# Designing a Minibinder Against an H-NS Family Protein

The target is a protein of the H-NS histone family from Acetobacteraceae. All structures and outcomes below were computed by a structure prediction model; no binding was measured in an assay.

Target sequence: MANKSPINLDNLSVQELTALIASAEEKRREKLAEAKRDLLAEMEEKAAALGLSLEGLVQAEAPARGGRKVRRATAGAAAAKYRGPNGEEWSGRGRPPAWIVMAESEGKNREGFRI

Starting design, the first template: SMAGMSEEELEEALEQGRYSLYDVADVFAERGKLSEDVVEVILEIEEEAYEAGLPLDPMYVLEKLEENGIEMTRSEKIVYLRLAYRYLMSQ

Predicted complex (target, then binder):
Amino acid sequence: MANKSPINLDNLSVQELTALIASAEEKRREKLAEAKRDLLAEMEEKAAALGLSLEGLVQAEAPARGGRKVRRATAGAAAAKYRGPNGEEWSGRGRPPAWIVMAESEGKNREGFRI
Amino acid sequence: SMAGMSEEELEEALEQGRYSLYDVADVFAERGKLSEDVVEVILEIEEEAYEAGLPLDPMYVLEKLEENGIEMTRSEKIVYLRLAYRYLMSQ
């Protein structure tokens, strides 16, 4: 029997429960970071398994077979929707850049960056 | 803006969190390094995943592209993986 001490929540004070929650959240965040690192390592390993090397990639000026000029003019150089404090722009499509993520984590509204 | 930046500069800027993955990928597509159709499908997959609260998973995206019948060249896969890796580092 490797582990002998189940967590007994009934005997914990509010302060102890709060500390436990904070510790669990930090551990969860650590495990998510490890999972992200492992994913990046797996991605790098998979690229190597496909025979992709940095040198081999140089010659892959792969044909842009989707050179469909039809969509570029109307779909448009996706007009910038937000402008960051350092002048960087974001179309508003897809996953946000870090400066949007950081601002929202601080409670700010992305509309404050709207052009 | 991104107009005067090299691919290496764009990748570094992406890692620094200055731009979004999709906006950089769109520039790469304008420069013929990715198919514009591929980038649009990537965007659709990623927007759905993001709205569902899922983290970016580049291997899952590649699987979904294949399931949707999108053929990517080896070069395009590598470009996407490099950009996705840089974006993950920014987070």

## 1. Asp23Glu, Glu30Thr and Tyr87Phe

This variant edited two residues in the binder's helix 2 and one in helix 5. It is predicted to be damaging, so the template stayed unchanged. Asp23 had hydrogen-bonded to both the side chain and backbone of target Ser91; Glu23 kept only the backbone bond and leaned on Trp90. Phe87 still packed on Arg95 and Pro96 but, lacking a hydroxyl, lost Tyr87's bond to the Pro96 backbone. Glu30 had made only a marginal contact. The lost hydrogen bonds may explain the result, though the edits cannot be separated.

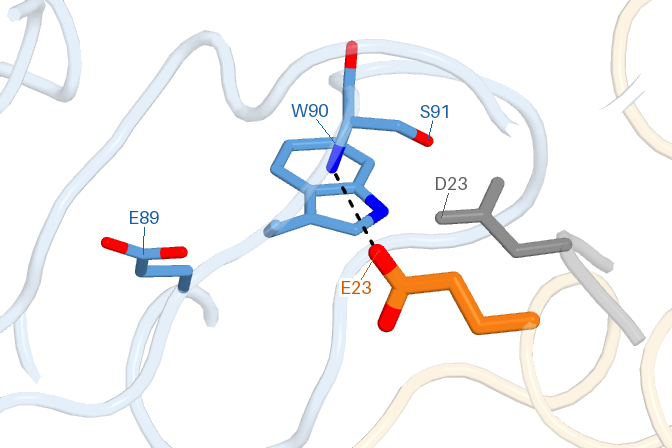
Asp23Glu near target residues Glu89, Trp90 and Ser91, with the old side chain in gray, the new one in orange and the target in blue. Each close-up shows one of several predicted models, with close polar atoms joined by dashes; only those that persist from model to model count as bonds in the text.

## 2. Leu34Glu, Ser75Ala and Met89Trp

One loop edit was joined by two in helix 5. The variant ranks lower than the template, which was retained. Locally, little looked wrong: Ala75 packed on target Leu57 and Glu61 where Ser75 had met Ala62, Trp89 gained Leu32 and Lys36, and position 34 touched nothing either way. Elsewhere, however, binder Ser20 lost its packing on Trp90 and Pro97. That loss may have outweighed the new contacts.

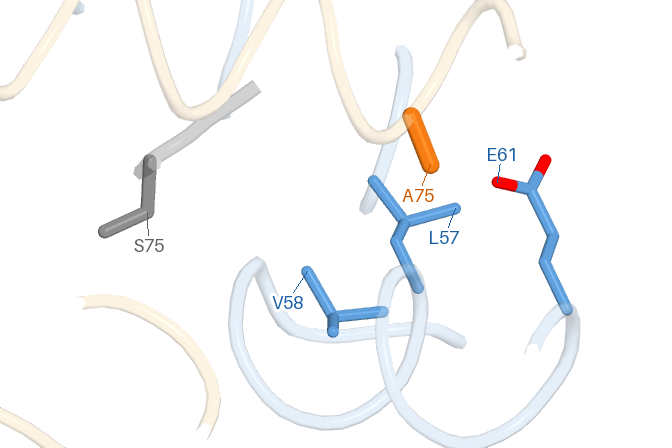
Ser75Ala near target residues Leu57, Val58 and Glu61, with the old binder laid onto the new pose.

## 3. Ala3Ser, Asp26Thr and Val41Ala

These edits fell in the N-terminal loop, helix 2 and helix 3. Together they are predicted to be advantageous, and all three were carried into the template. The contacts do not explain why. Asp26 gave up a salt bridge with target Arg71, and Thr26 only grazed Gly76 and Ala77. Positions 3 and 41 had no steady target contact before or after, while Tyr22 and Glu40 lost polar contacts with Arg93.

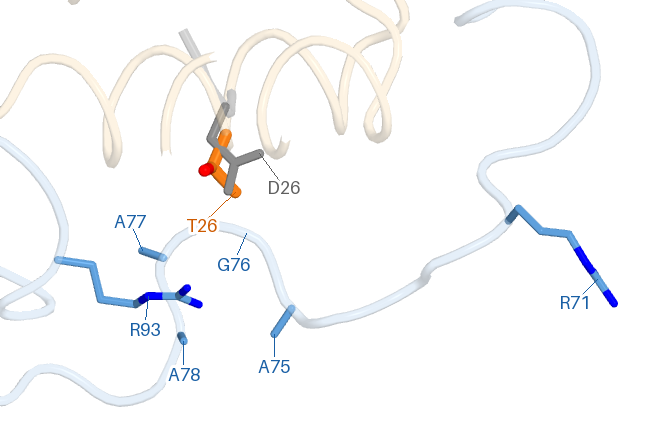
Asp26Thr near target residues Arg71, Ala75, Gly76, Ala77, Ala78 and Arg93.

## 4. Glu47Asp, Pro55His and Ser90Thr

Here the edits lay in helix 3, a loop and helix 5. Predicted affinity decreases, and the template was kept. The binder's backbone at Pro55 had hydrogen-bonded to target Arg95; with His55 only a light contact remained. Asp47, one carbon shorter than Glu47, touched Gly94 but no longer Arg93, which may have weakened an already slight interaction. Position 90 grazed Ala98 in both versions.

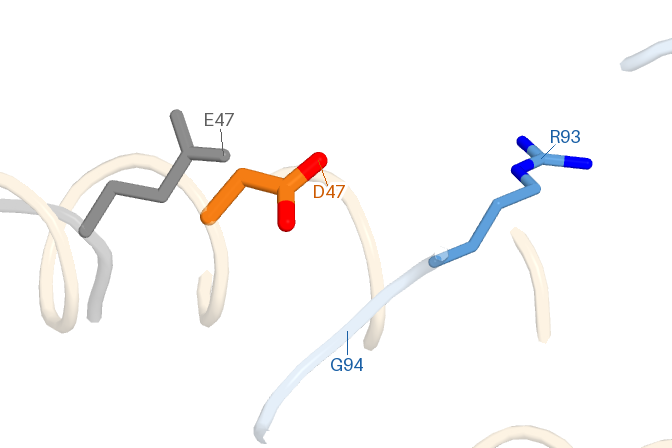
Glu47Asp near target residues Arg93 and Gly94.

## 5. Pro55Ala and Leu62Thr

The loop residue Pro55 changed again, this time alongside Leu62 in helix 4. The variant is inferior by the score and was not adopted. Ala55 also lost the backbone hydrogen bond to target Arg95. Leu62 had no steady target contact, and neither did Thr62. In helix 5, Leu81 lost Met43 and Tyr85 lost Leu39, so reduced hydrophobic packing may have contributed.

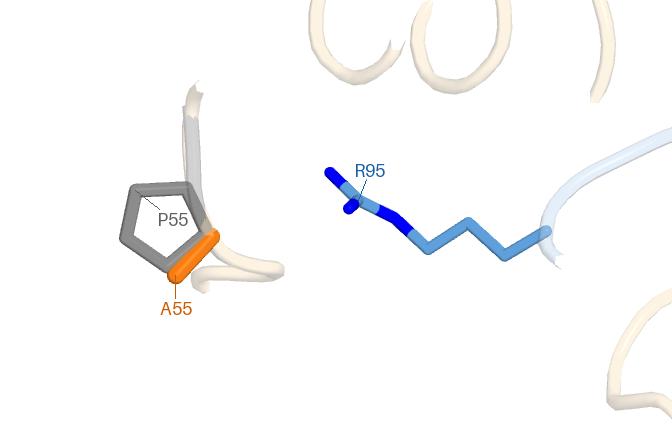
Pro55Ala near target residue Arg95, with the old binder laid onto the new pose.

## 6. Asp23Glu, Ala49Gly and Gln91Leu

Asp23Glu returned with two different partners, in helix 3 and the C-terminal loop. The combination is predicted to be damaging, leaving the template as it was. Glu23 again lost the bond to the Ser91 side chain while keeping the one to its backbone. Leu91 packed more firmly on target Ala98 and Val101, and position 49 still grazed Arg95. Binder Ser20 lost its hydrogen bond to Trp90. Fewer polar contacts around Trp90 and Ser91 may account for the drop.

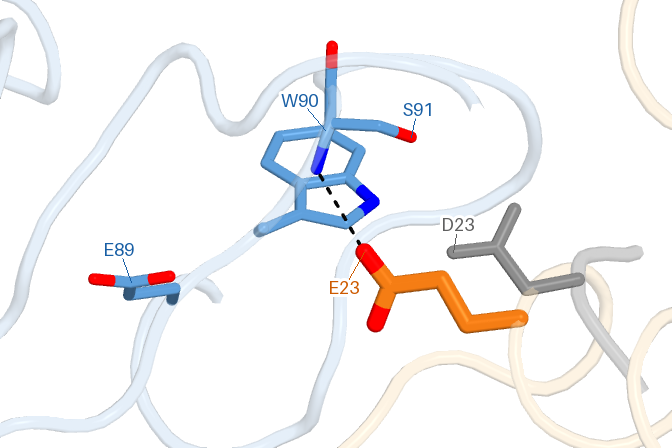
Asp23Glu near target residues Glu89, Trp90 and Ser91, in the company of Ala49Gly and Gln91Leu.

## 7. Tyr19Phe, Leu56Glu and Asp57Asn

All three edits sat in loops. Predicted affinity increases, and the trio joined the template. Phe19 packed on target Glu89, where Tyr19 had packed on Glu88. Glu56 kept Leu56's place against Arg95, and a polar side chain may suit that charged neighbor better than a greasy one. Asn57 lightly touched Leu39. Arg18 gained backbone pairing with Glu89, although Ser20 lost its hydrogen bond to Trp90. No single edit can claim the gain.

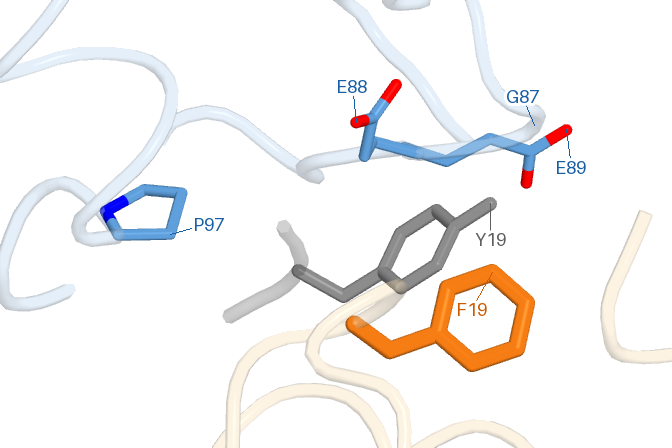
Tyr19Phe near target residues Gly87, Glu88, Glu89 and Pro97.

## 8. Arg31Asp, Glu40Gln and Glu56Tyr

This variant changed helix 2, helix 3 and the loop at position 56. It is predicted to be tolerated, scoring about level with the template, which was kept. Tyr56 packed on target Arg95 just as Glu56 had; its aromatic ring and hydroxyl may be an adequate substitute. Asp31 found Val70, while Gln40 lost a faint contact with Arg93. Other contacts were both gained and lost.

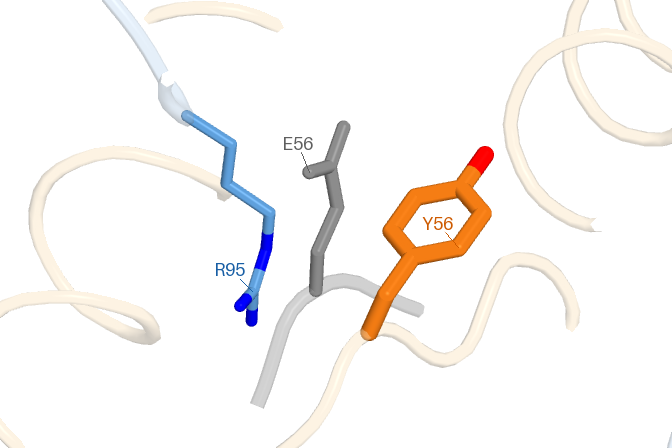
Glu56Tyr near target residue Arg95.

## 9. Glu46Pro, Arg82Glu and Leu88Arg

One edit fell in helix 3 and two in helix 5. The variant ranks lower, so none was carried forward. Pro46 lost Glu46's salt bridge with target Arg95. Glu82 formed a new one with Lys36, but gave up Arg82's packing on Leu57 and Val58 and its hydrogen bond to the Ala60 backbone. Leu88 had packed on Lys36, Leu39, Leu40 and Met43; Arg88 held none of them. A charged side chain is probably a poor match for that largely hydrophobic patch.

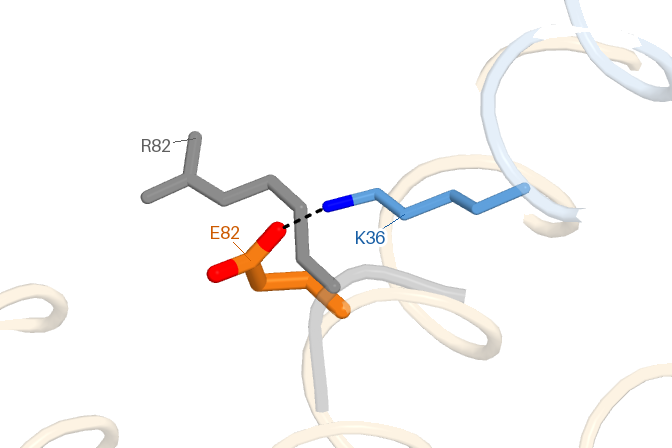
Arg82Glu near target residue Lys36, with the old binder laid onto the new pose.

## 10. Ala49Ser and Leu54Asp

These edits, in helix 3 and the loop that follows, both faced target Arg95. The variant is superior by the score, and both entered the template. Ala49 had only grazed Arg95, whereas Ser49 hydrogen-bonded to it through backbone and side chain. Position 54 kept its backbone hydrogen bond, and Asp54 added a negative charge nearby, which may favor the positive arginine. Glu46 lost its salt bridge with Arg95 but packed on Gly94. The two edits' shares remain unknown.

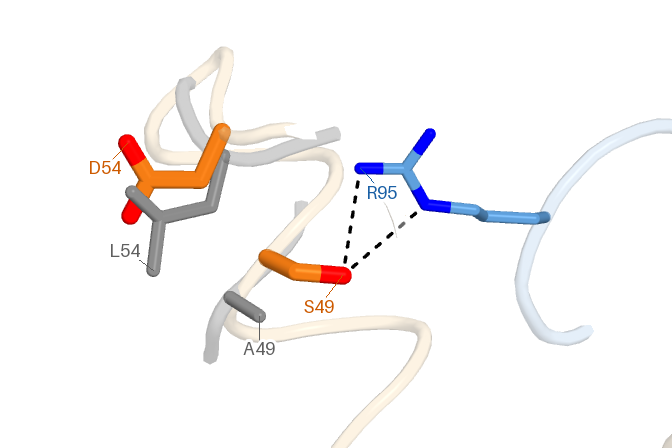
Leu54Asp and Ala49Ser near target residue Arg95.

## 11. Glu7Asp, Arg74Asp and Tyr80Phe

Helix 1 received one edit and helix 5 two. Predicted affinity is essentially unchanged, and the template stood. Arg74 had hydrogen-bonded to the backbone of target Leu50; Asp74 packed on the same residue instead. Positions 7 and 80 made no steady target contact in either version. Continued contact with Leu50 may be why the charge reversal at position 74 cost so little.

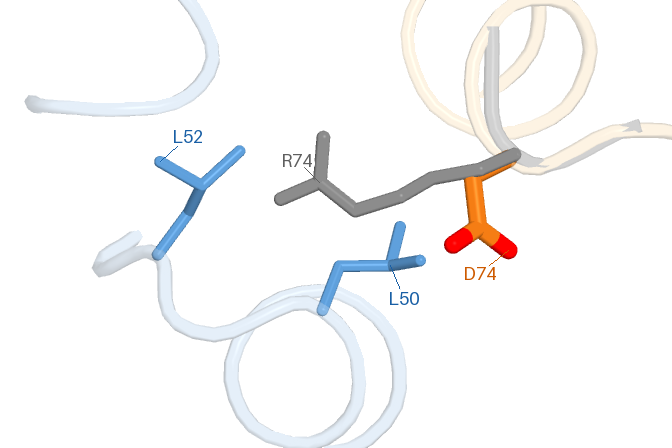
Arg74Asp near target residues Leu50 and Leu52.

## 12. Leu43Glu and Met89Phe

The edits lay in helix 3 and helix 5. This variant is predicted to be strongly damaging, and the template was retained. The local contacts do not explain it: Glu43 formed a salt bridge with target Arg93, and Phe89 packed on Leu32, Lys36 and Leu39. Elsewhere, Arg18 lost its hydrogen bond to the Asn86 backbone and its backbone pairing with Glu89, but whether that accounts for so large a fall is unclear.

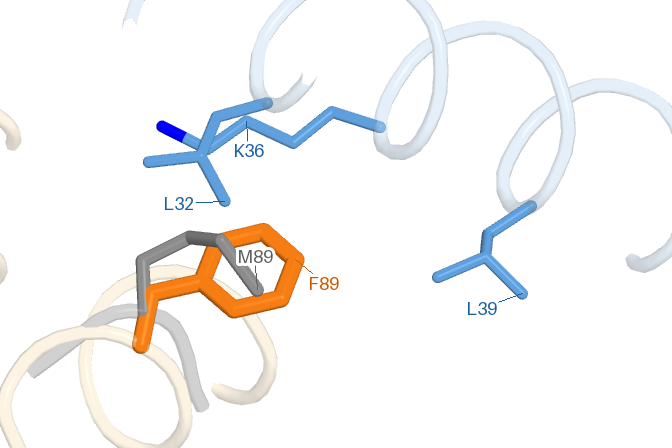
Met89Phe near target residues Leu32, Lys36 and Leu39, with the old binder laid onto the new pose.

## 13. Tyr22Trp, Lys77Val and Ala84Trp

Helix 2 changed at one position and helix 5 at two. The variant ranks below the template, which did not change. Tyr22 had packed on and hydrogen-bonded to target Arg93; Trp22 merely grazed it and Ser91. Val77 loosened the packing on Leu50, while Trp84 gained Leu39. The weaker packing on Arg93 may have mattered more than the added bulk at position 84.

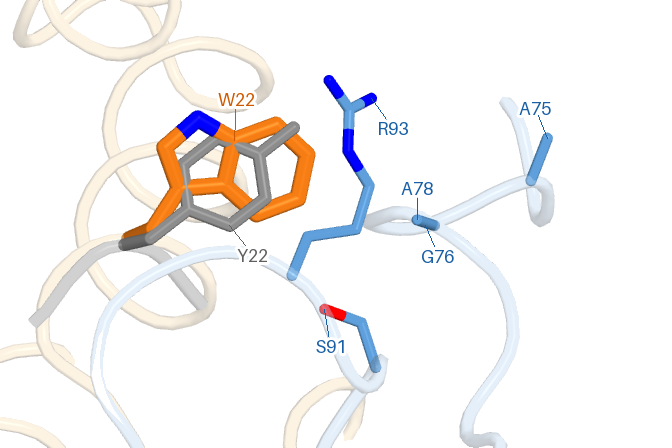
Tyr22Trp near target residues Ala75, Gly76, Ala78, Ser91 and Arg93.

## 14. Tyr22Phe, Glu56Asp and Leu88Ile

Three conservative edits touched helix 2, a loop and helix 5. They are predicted to be tolerated, with no clear change in rank, and were not carried forward. Phe22 lost the hydrogen bond to target Arg93 but kept the packing, which may be the more important part. Asp56 still packed on Arg95. Ile88 stayed against Lys36, Leu39, Leu40 and Met43, as expected of another hydrophobic side chain.

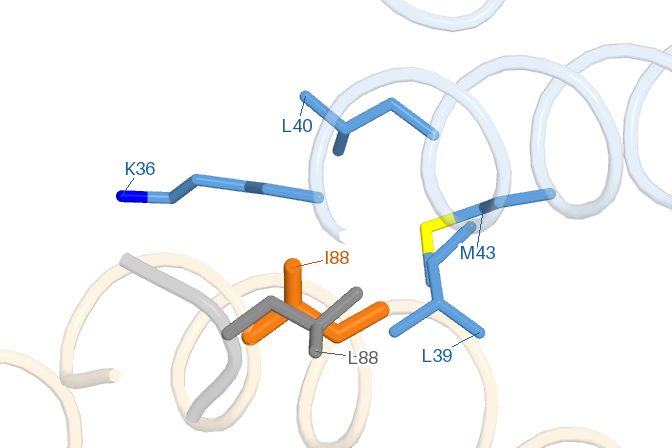
Leu88Ile near target residues Lys36, Leu39, Leu40 and Met43.

## 15. Phe19Tyr, Glu56Leu and Asn57Asp

This variant restored the starting residues at three loop positions. Predicted affinity decreases, and the template kept Phe19, Glu56 and Asn57. Tyr19 packed on target Glu88 but no longer on Glu89, and Asp57 lost Leu39. Leu56 remained on Arg95, perhaps less suitably without a polar group. Arg18 regained a salt bridge with Glu88 yet lost its bond to the Asn86 backbone. The result supports the trio as a group, not any one member.

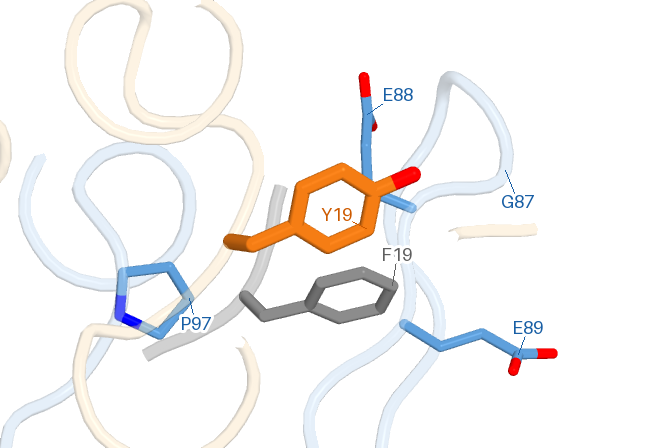
Phe19Tyr near target residues Gly87, Glu88, Glu89 and Pro97.

## 16. Asp23Leu, Ile78Leu and Gln91Glu

Edits in helix 2, helix 5 and the C-terminal loop were combined. The variant ranks far lower, and the template was kept. Leu23, which cannot hydrogen-bond through its side chain, lost every contact with target Ser91; this may be a major cost. Leu78 moved from Leu52 and Leu57 to Glu61, while Glu91 made only light contacts. Ser20 and Glu56 also lost their packing on Pro97 and Arg95.

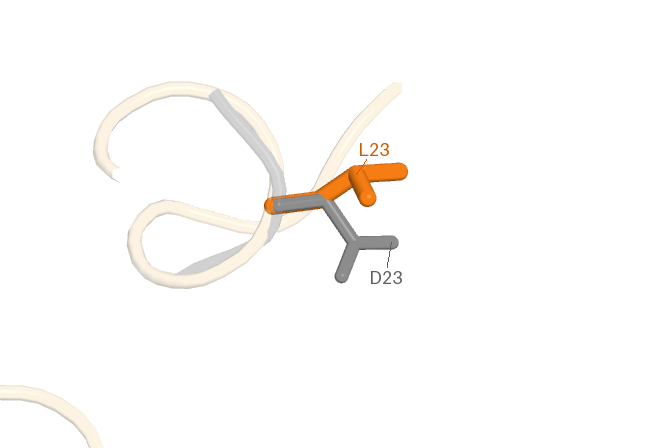
Asp23Leu, with the old binder laid onto the new pose and no target residue close enough to be drawn.

## 17. Arg18His, Tyr22Arg and Arg74Ser

These edits affected a loop, helix 2 and helix 5. Together they are predicted to be severely damaging, and none was adopted. His18 kept its packing on target Glu88 but lost hydrogen bonds to Trp99 and the Asn86 backbone. Arg22 packed on Arg93, placing two positive charges close together, and repulsion may have contributed. Ser74 only grazed Leu50.

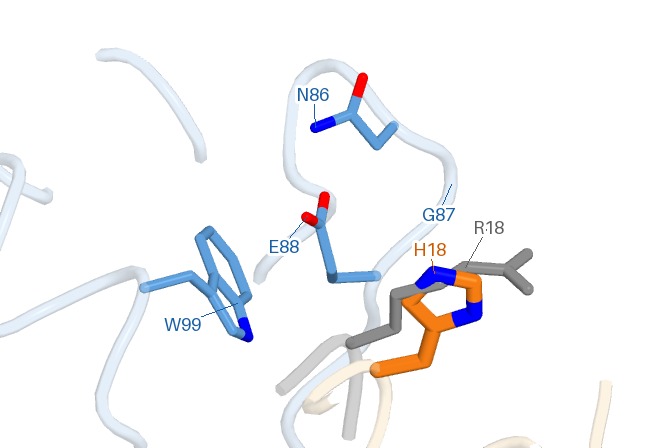
Arg18His near target residues Asn86, Gly87, Glu88 and Trp99.

## The final design

The best design was the template established by Ala49Ser and Leu54Asp. It also carried Ala3Ser, Asp26Thr, Val41Ala, Tyr19Phe, Leu56Glu and Asp57Asn, and is predicted to be far superior to the starting design.

Final design: SMSGMSEEELEEALEQGRFSLYDVATVFAERGKLSEDVVEAILEIEEESYEAGDPENPMYVLEKLEENGIEMTRSEKIVYLRLAYRYLMSQ

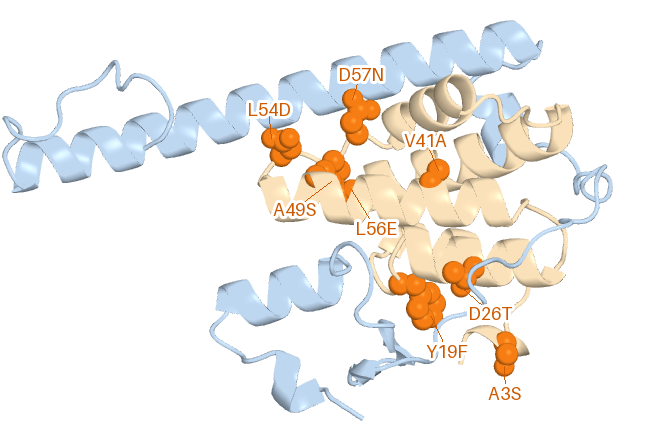
The whole final complex, with the target in pale blue, the binder in pale orange and the side chains that differ from the start as orange spheres.

## What this target wants from a binder

The predictions favor polar and aromatic partners for the target's Ser91 to Arg95 stretch. Position 23 appears to need Asp, to hydrogen-bond with Ser91: Glu ranked lower twice and Leu far lower, though always alongside other edits. Position 22 favors Tyr or Phe packed on Arg93; variants with Trp or Arg fell behind.

Around Arg95, Ser49 and Asp54 did well as a pair. Position 56 accepted Glu, Asp or Tyr, while Leu belonged to the weaker trio. Pro55 is best left alone, since both variants replacing it ranked lower.

Helix 5 needs hydrophobic side chains against Leu39, Leu40, Met43 and Leu57. Leu or Ile served at position 88, whereas Arg appeared in a losing variant. Arg18 and Arg82 also make useful-looking polar contacts, but their replacements were never isolated.

The main things to avoid are positive charge facing Arg93, charge in the hydrophobic patch, and loss of the Asp23 contacts. A new salt bridge is no guarantee either: Leu43Glu gained one in a variant that ranked far lower.